Side-chain substitutions in an antibody Fv directed at a DUF1508 protein

The site on this DUF1508 domain-containing protein from Hyphomicrobiales poses a mixed chemical problem. Its largely helical surface interleaves acidic and basic side chains with small nonpolar ones, so a binder must pack closely without leaving buried charges unpaired. The structures and outcomes described here all come from a computational model, and none was measured.

Target sequence: MVSMIVFKPNPHALRVTPSAKEPGRFDWSIARDGVVVRQSVRSFGSEGASEADGDVAFREITARWQSAR

Starting Fv: VH: EVQLVQSGAEVKKPGESLKISCKGSGYDVTDYYIGWVRQMPGKGLEWMGDILLLVSATTYSEKFKVQVTISADKSISTAYLQWSSLKASDTAMYYCARVKYFRESLGLYVLDYWGQGTLVTVSS VL: DIVMTQTPLSLSVTPGQPASISCRSSQSLLYIGDNNGLHWYLQKPGQSPQLLIYKASNRFSGVPDRFSGSGSGTDFTLKISRVEAEDVGVYYCSQGTDFPFTFGQGTKVEIK

Antibody residues are labelled heavy or light and numbered sequentially along each chain. Each mutant is made from, and compared with, the incumbent, meaning the best design so far.

Mutant 1. Heavy Asp50 to Gln is combined with heavy Tyr101 to His. The aspartate forms a salt bridge with target Arg59, while the tyrosine lies against target Glu51 and Asp55 and hydrogen-bonds to the Ala52 backbone. Predicted binding is greatly reduced, and the start remains the incumbent. No reliable complex is modelled; the missing charge opposite Arg59 is one possible cause.

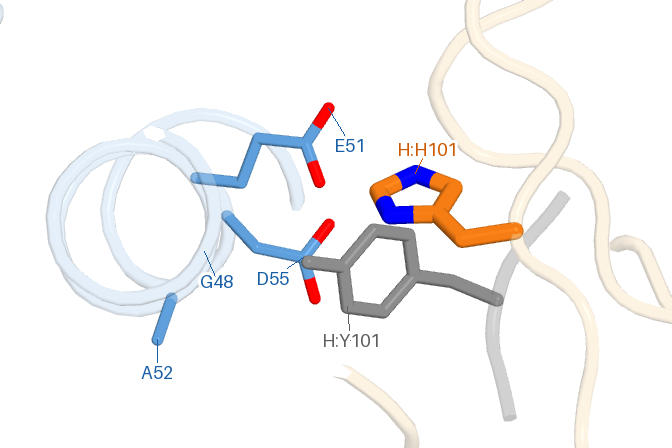
Heavy Tyr101 to His near target Glu51, Ala52 and Asp55, with the old side chain gray, the new one orange and target residues blue. Only one of the repeated predictions is pictured each time, with dashes for its possible hydrogen bonds; only those that persist from model to model count as bonds in the text.

Mutant 2. Heavy Tyr33 to Trp accompanies light Asp98 to Glu. The tyrosine hydrogen-bonds to target Asp55 and Arg59, the aspartate to target Gln66. Predicted affinity is higher, and both substitutions are kept. The tryptophan retains the Asp55 bond and covers target Val56 and Arg59, while the glutamate reaches a salt bridge with target Arg69. The broader ring, the longer acid or both may be responsible.

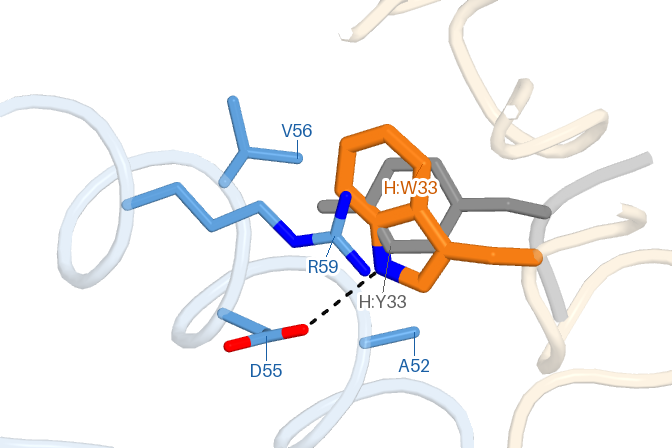
Heavy Tyr33 to Trp, with target Asp55, Val56 and Arg59.

Mutant 3. Heavy Trp33 to Phe alters that same ring, and heavy Arg103 to Lys replaces a residue touching target Val16 and Glu51. The pair is predicted to diminish binding and is dropped. The lysine still meets Glu51, but the phenylalanine lacks both the hydrogen bond to target Asp55 and the Val56 contact, which plausibly explains the decline.

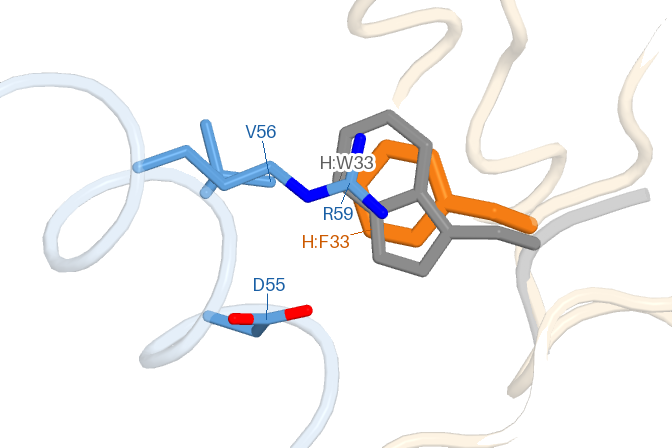
Heavy Trp33 to Phe, with target Asp55, Val56 and Arg59.

Mutant 4. Heavy Val55 to Arg changes a residue that only grazes target Val56. This is predicted to boost binding, and the arginine joins the incumbent. It lies along Val56 and pairs with target Asp53, so its length and positive charge probably both contribute.

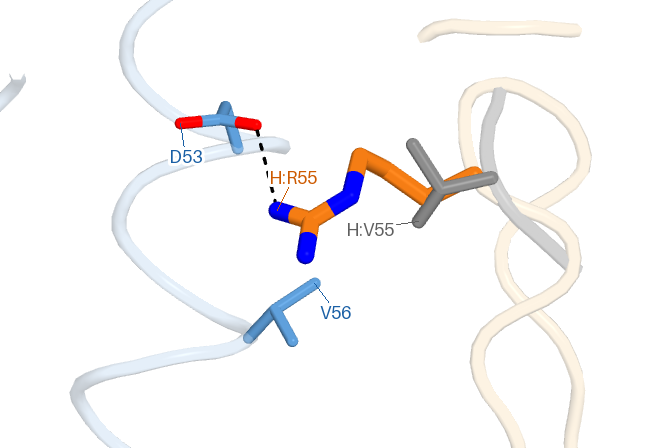
Heavy Val55 to Arg, with target Asp53 and Val56.

Mutant 5. Heavy Leu52 to Arg is paired with heavy Thr59 to Trp. The leucine rests on target Ala52, and the threonine hydrogen-bonds to target Arg59. Predicted affinity is far lower, so the incumbent stands. The model finds no dependable arrangement, perhaps because one or both larger side chains crowd the helix.

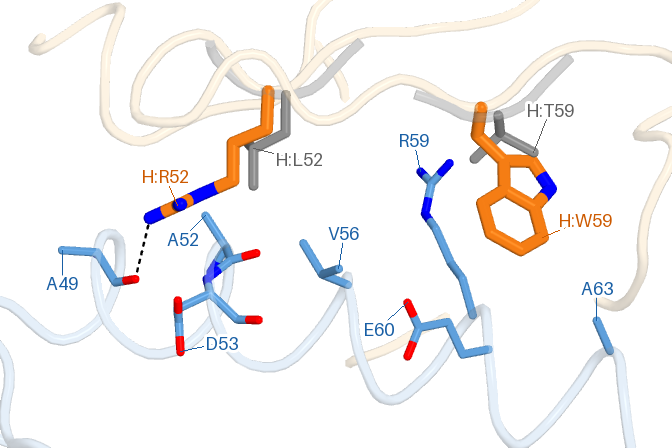
Heavy Leu52 to Arg and heavy Thr59 to Trp, with target Ala52, Val56 and Arg59.

Mutant 6. Heavy Asp50 to Leu and light Tyr31 to Asn replace, respectively, the salt-bridge partner of target Arg59 and a ring against target Asn10. Together they are predicted to be very harmful, and neither is kept. The new contacts cannot be assigned. As in mutant 1, removal of the acid is a suspect, although neither mutant isolates it.

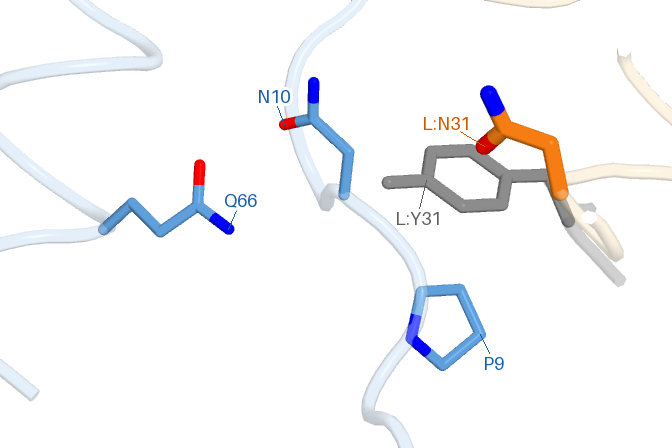
Light Tyr31 to Asn, with target Pro9, Asn10 and Gln66.

Mutant 7. Heavy Asp31 to Gln changes a residue that sits against target Gly48 and Ala49 and hydrogen-bonds to the latter's backbone. Predicted binding is sharply reduced, and the aspartate stays. The glutamine keeps only the packing against Ala49, and heavy Trp33 trades its bond to target Asp55 for one to the Ala52 backbone. A longer side chain may fit poorly this close to the helix.

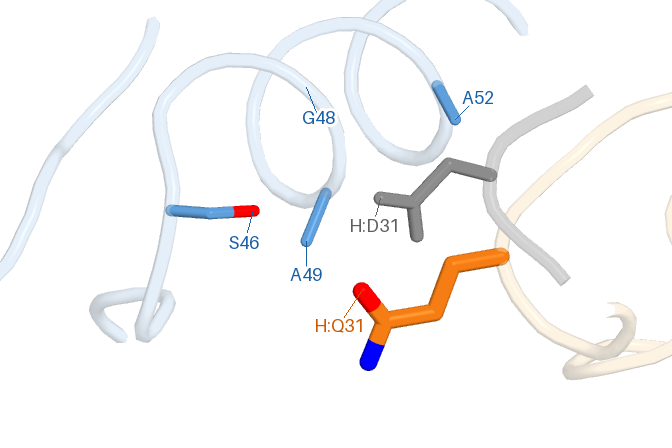
Heavy Asp31 to Gln, with target Gly48, Ala49 and Ala52.

Mutant 8. Heavy Asp31 to Thr, at the same Gly48 and Ala49 contact, comes with heavy Tyr101 to Phe, where the old ring meets target Leu14, Glu51 and Asp55. Predicted binding is improved, and both are carried forward. The threonine preserves the packing without the backbone bond, and the phenylalanine adds target Phe58. A compact residue and extra nonpolar contact may each help, but their effects are not separated.

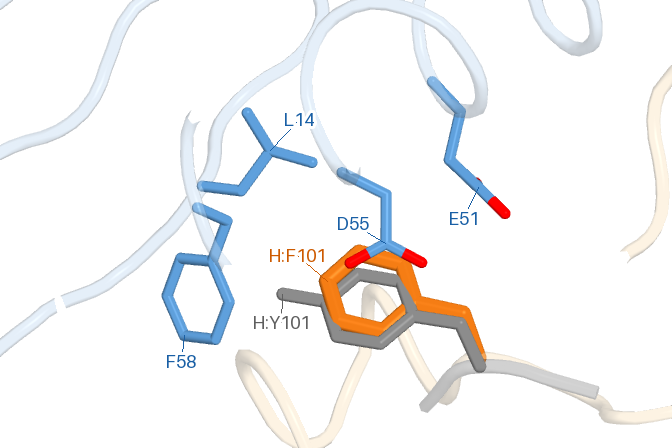
Heavy Tyr101 to Phe, with target Leu14, Glu51, Asp55 and Phe58.

Mutant 9. Heavy Leu52 to Arg, now alone, replaces the contact with target Ala52. It is predicted to diminish binding severely and is discarded. No trustworthy complex emerges. This substitution suffices for a loss like that of mutant 5, probably because a long, charged side chain suits this small nonpolar patch poorly.

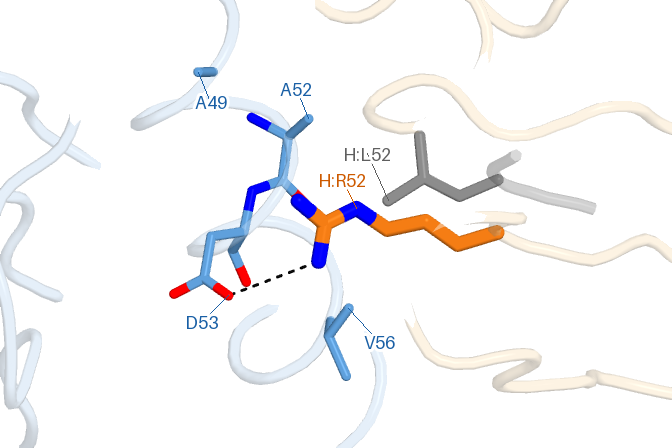
Heavy Leu52 to Arg, with target Ala49, Ala52, Asp53 and Val56.

Mutant 10. Heavy Leu52 to Trp and light Phe99 to Asp alter residues lying against target Ala52 and Arg59, respectively. Predicted affinity is much lower, leaving the incumbent in place. The binding geometry is uncertain, and either excess bulk at Ala52 or loss of the ring beside Arg59 could be the cause.

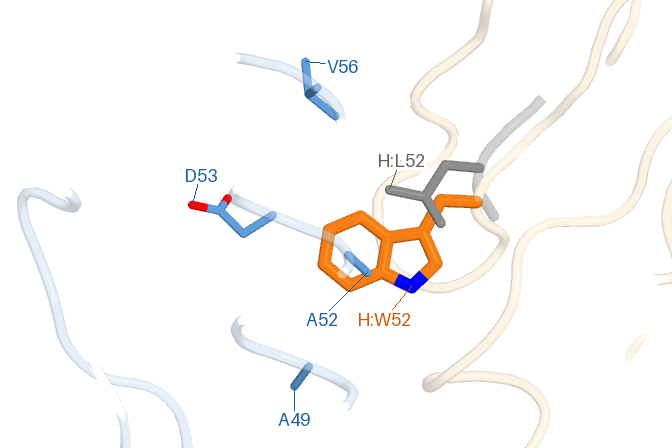
Heavy Leu52 to Trp, with target Ala49, Ala52, Asp53 and Val56.

Mutant 11. Heavy Arg55 to Asn is joined by light Phe99 to Tyr. The arginine engages target Asp53 and Val56, and the phenylalanine flanks target Arg59. The combination is predicted to be strongly harmful and is set aside. Although the tyrosine adds a hydrogen bond to Arg59, the asparagine loses the salt bridge and most of the packing, which may outweigh it.

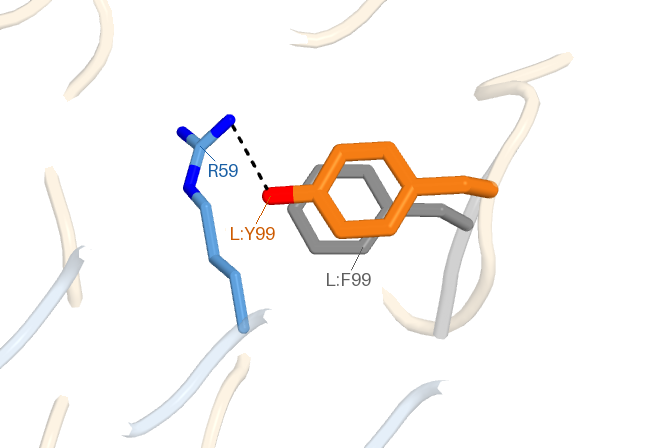
Light Phe99 to Tyr, with target Arg59.

Mutant 12. Heavy Tyr109 to Leu and light Phe99 to Trp change two rings bordering target Arg59; the tyrosine also touches and hydrogen-bonds to target Asp55. Predicted binding is greatly reduced, and neither is retained. The tryptophan adds contacts with target Phe58 and Gln66, but the leucine leaves Asp55 and scarcely reaches Arg59, a likely source of the loss.

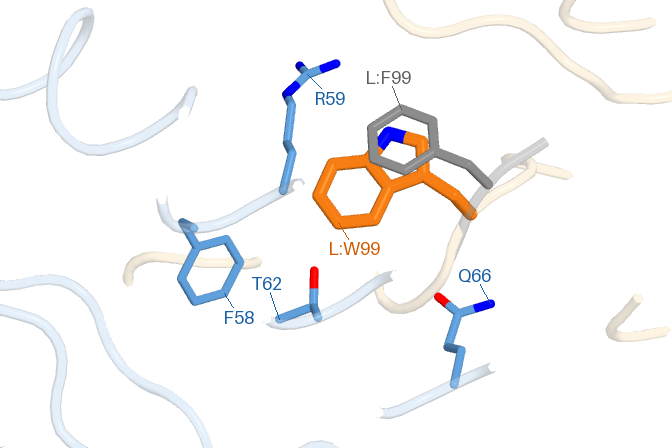
Light Phe99 to Trp, with target Phe58, Arg59 and Gln66.

Mutant 13. Heavy Leu52 to Gly, at the contact with target Ala52, is combined with light Thr97 to Val, at a position with no consistent target contact. With predicted affinity far lower, the incumbent holds. The complex is not reliably placed. Glycine may leave a gap or loosen the loop, though an indirect effect of the valine is possible.

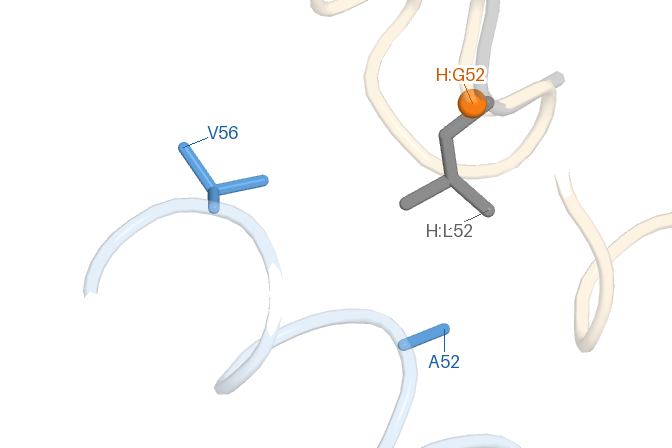
Heavy Leu52 to Gly, with target Ala52 and Val56.

Mutant 14. Light Glu98 to Tyr accompanies light Phe99 to Gln. The glutamate bonds with target Gln66 and Arg69, and the phenylalanine leans on target Arg59. The pair is predicted to diminish binding markedly and is dropped. The tyrosine meets target Asn10, Trp65 and Gln66, and the glutamine's backbone bonds to Gln66. These contacts apparently cannot replace the Arg69 salt bridge and the packing against Arg59.

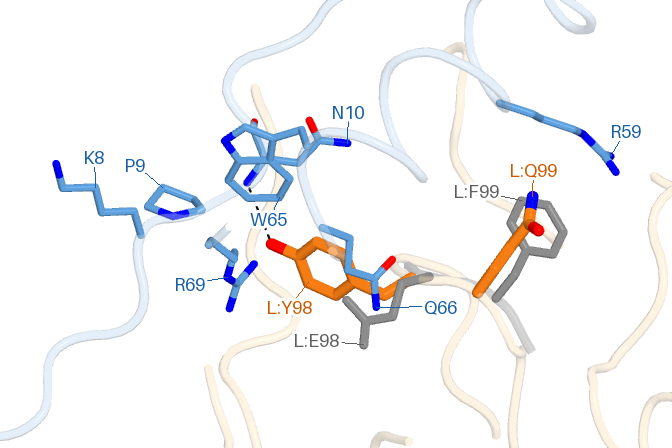
Light Glu98 to Tyr and light Phe99 to Gln, with target Asn10, Arg59, Trp65, Gln66 and Arg69.

Mutant 15. Heavy Tyr109 to Phe removes the hydroxyl that bonds to target Asp55, while light Phe99 to Tyr adds one to a ring against target Arg59. The exchange is predicted to be very harmful and is not adopted. The new tyrosine bonds to Arg59, but heavy Phe109 loses Asp55 and only brushes Arg59. The original hydroxyl may anchor that ring, although light Tyr99, shared with mutant 11, could itself be costly.

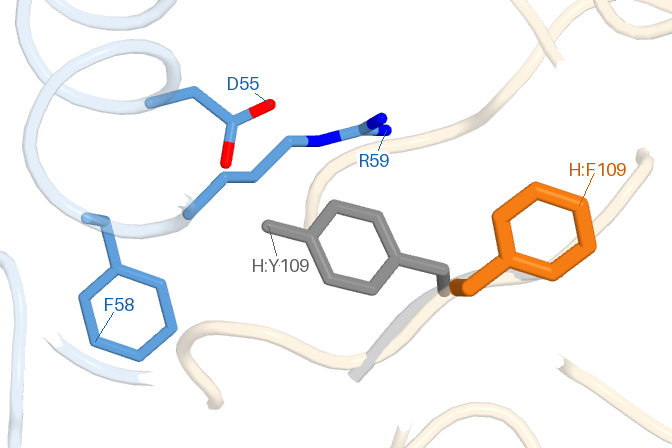
Heavy Tyr109 to Phe, with target Asp55, Phe58 and Arg59.

Mutant 16. Heavy Arg103 to Lys alone changes a residue that touches target Val16 and forms a salt bridge with target Glu51. Predicted binding is essentially unchanged, and the arginine stays. The lysine merely rests against Glu51, suggesting that this salt bridge adds little and that the decline in mutant 3 stems mainly from heavy position 33.

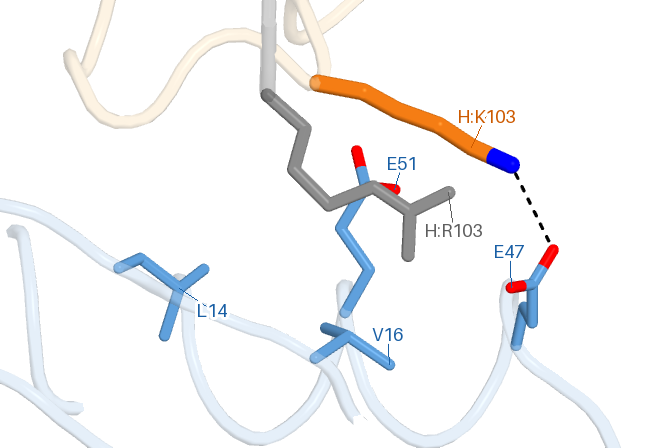
Heavy Arg103 to Lys, with target Val16, Glu47 and Glu51.

Mutant 17. Heavy Phe101 to Thr replaces a ring contacting target Leu14, Glu51, Asp55 and Phe58. The substitution is predicted to be helpful and enters the incumbent. The threonine touches only Glu51, while heavy Leu106 gains Leu14 and Glu51 and light Tyr31 gains Phe58. Neighbours may settle better around a smaller residue, but heavy Arg103 loses packing, and the contacts do not fully explain the gain.

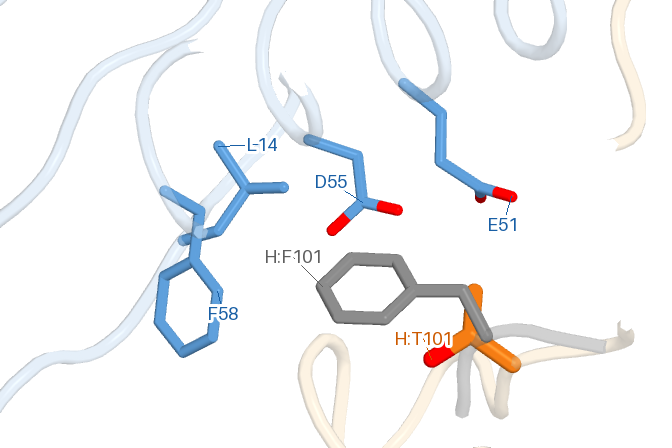
Heavy Phe101 to Thr, with target Leu14, Glu51, Asp55 and Phe58.

Mutant 18. Heavy Leu52 to Val shortens the side chain on target Ala52. It is predicted to be harmless but no clear improvement, so the leucine remains. The valine just skims target Ala52 and Val56, and heavy Leu54 picks up target Ala49. A somewhat smaller aliphatic residue seems to be tolerated.

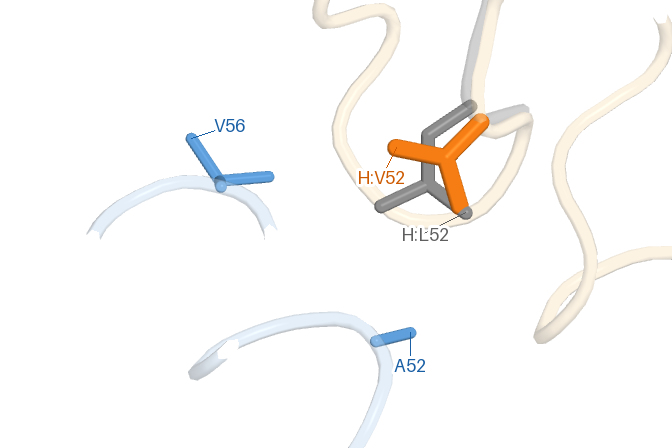
Heavy Leu52 to Val, with target Ala52 and Val56.

The best design overall is mutant 17, with a confidently modelled interface and much higher predicted affinity than the start. It carries heavy Asp31 to Thr, Tyr33 to Trp, Val55 to Arg and Tyr101 to Thr, together with light Asp98 to Glu.

Final Fv: VH: EVQLVQSGAEVKKPGESLKISCKGSGYDVTTYWIGWVRQMPGKGLEWMGDILLLRSATTYSEKFKVQVTISADKSISTAYLQWSSLKASDTAMYYCARVKTFRESLGLYVLDYWGQGTLVTVSS VL: DIVMTQTPLSLSVTPGQPASISCRSSQSLLYIGDNNGLHWYLQKPGQSPQLLIYKASNRFSGVPDRFSGSGSGTDFTLKISRVEAEDVGVYYCSQGTEFPFTFGQGTKVEIK

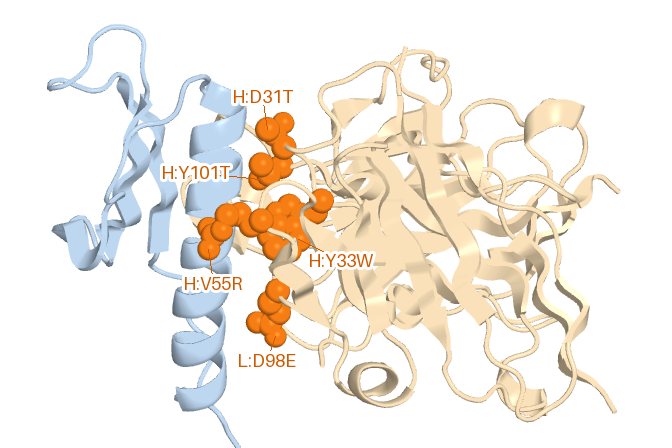
The final complex, with the target pale blue, the binder pale orange and side chains that differ from the start as orange spheres.

The predictions favor a binder that surrounds target Asp55 and Arg59. Heavy Trp33 and Tyr109 supply rings that donate hydrogen bonds, heavy Asp50 a countercharge, heavy Thr59 a hydroxyl and light Phe99 nonpolar cover. Farther out, they favor long charged side chains, with heavy Arg55 reaching target Asp53 and light Glu98 reaching target Arg69. Except for Arg55, these preferences rest on paired substitutions.

Along the helix, the favored residues are modest in size: a short side chain at heavy 31, leucine or valine at heavy 52, and threonine over phenylalanine at heavy 101. Heavy 103 accepts arginine or lysine. The predictions argue against glutamine at heavy 31 and arginine at heavy 52 and, less directly, against tryptophan or glycine at heavy 52 and replacement of the acid or rings around target Arg59.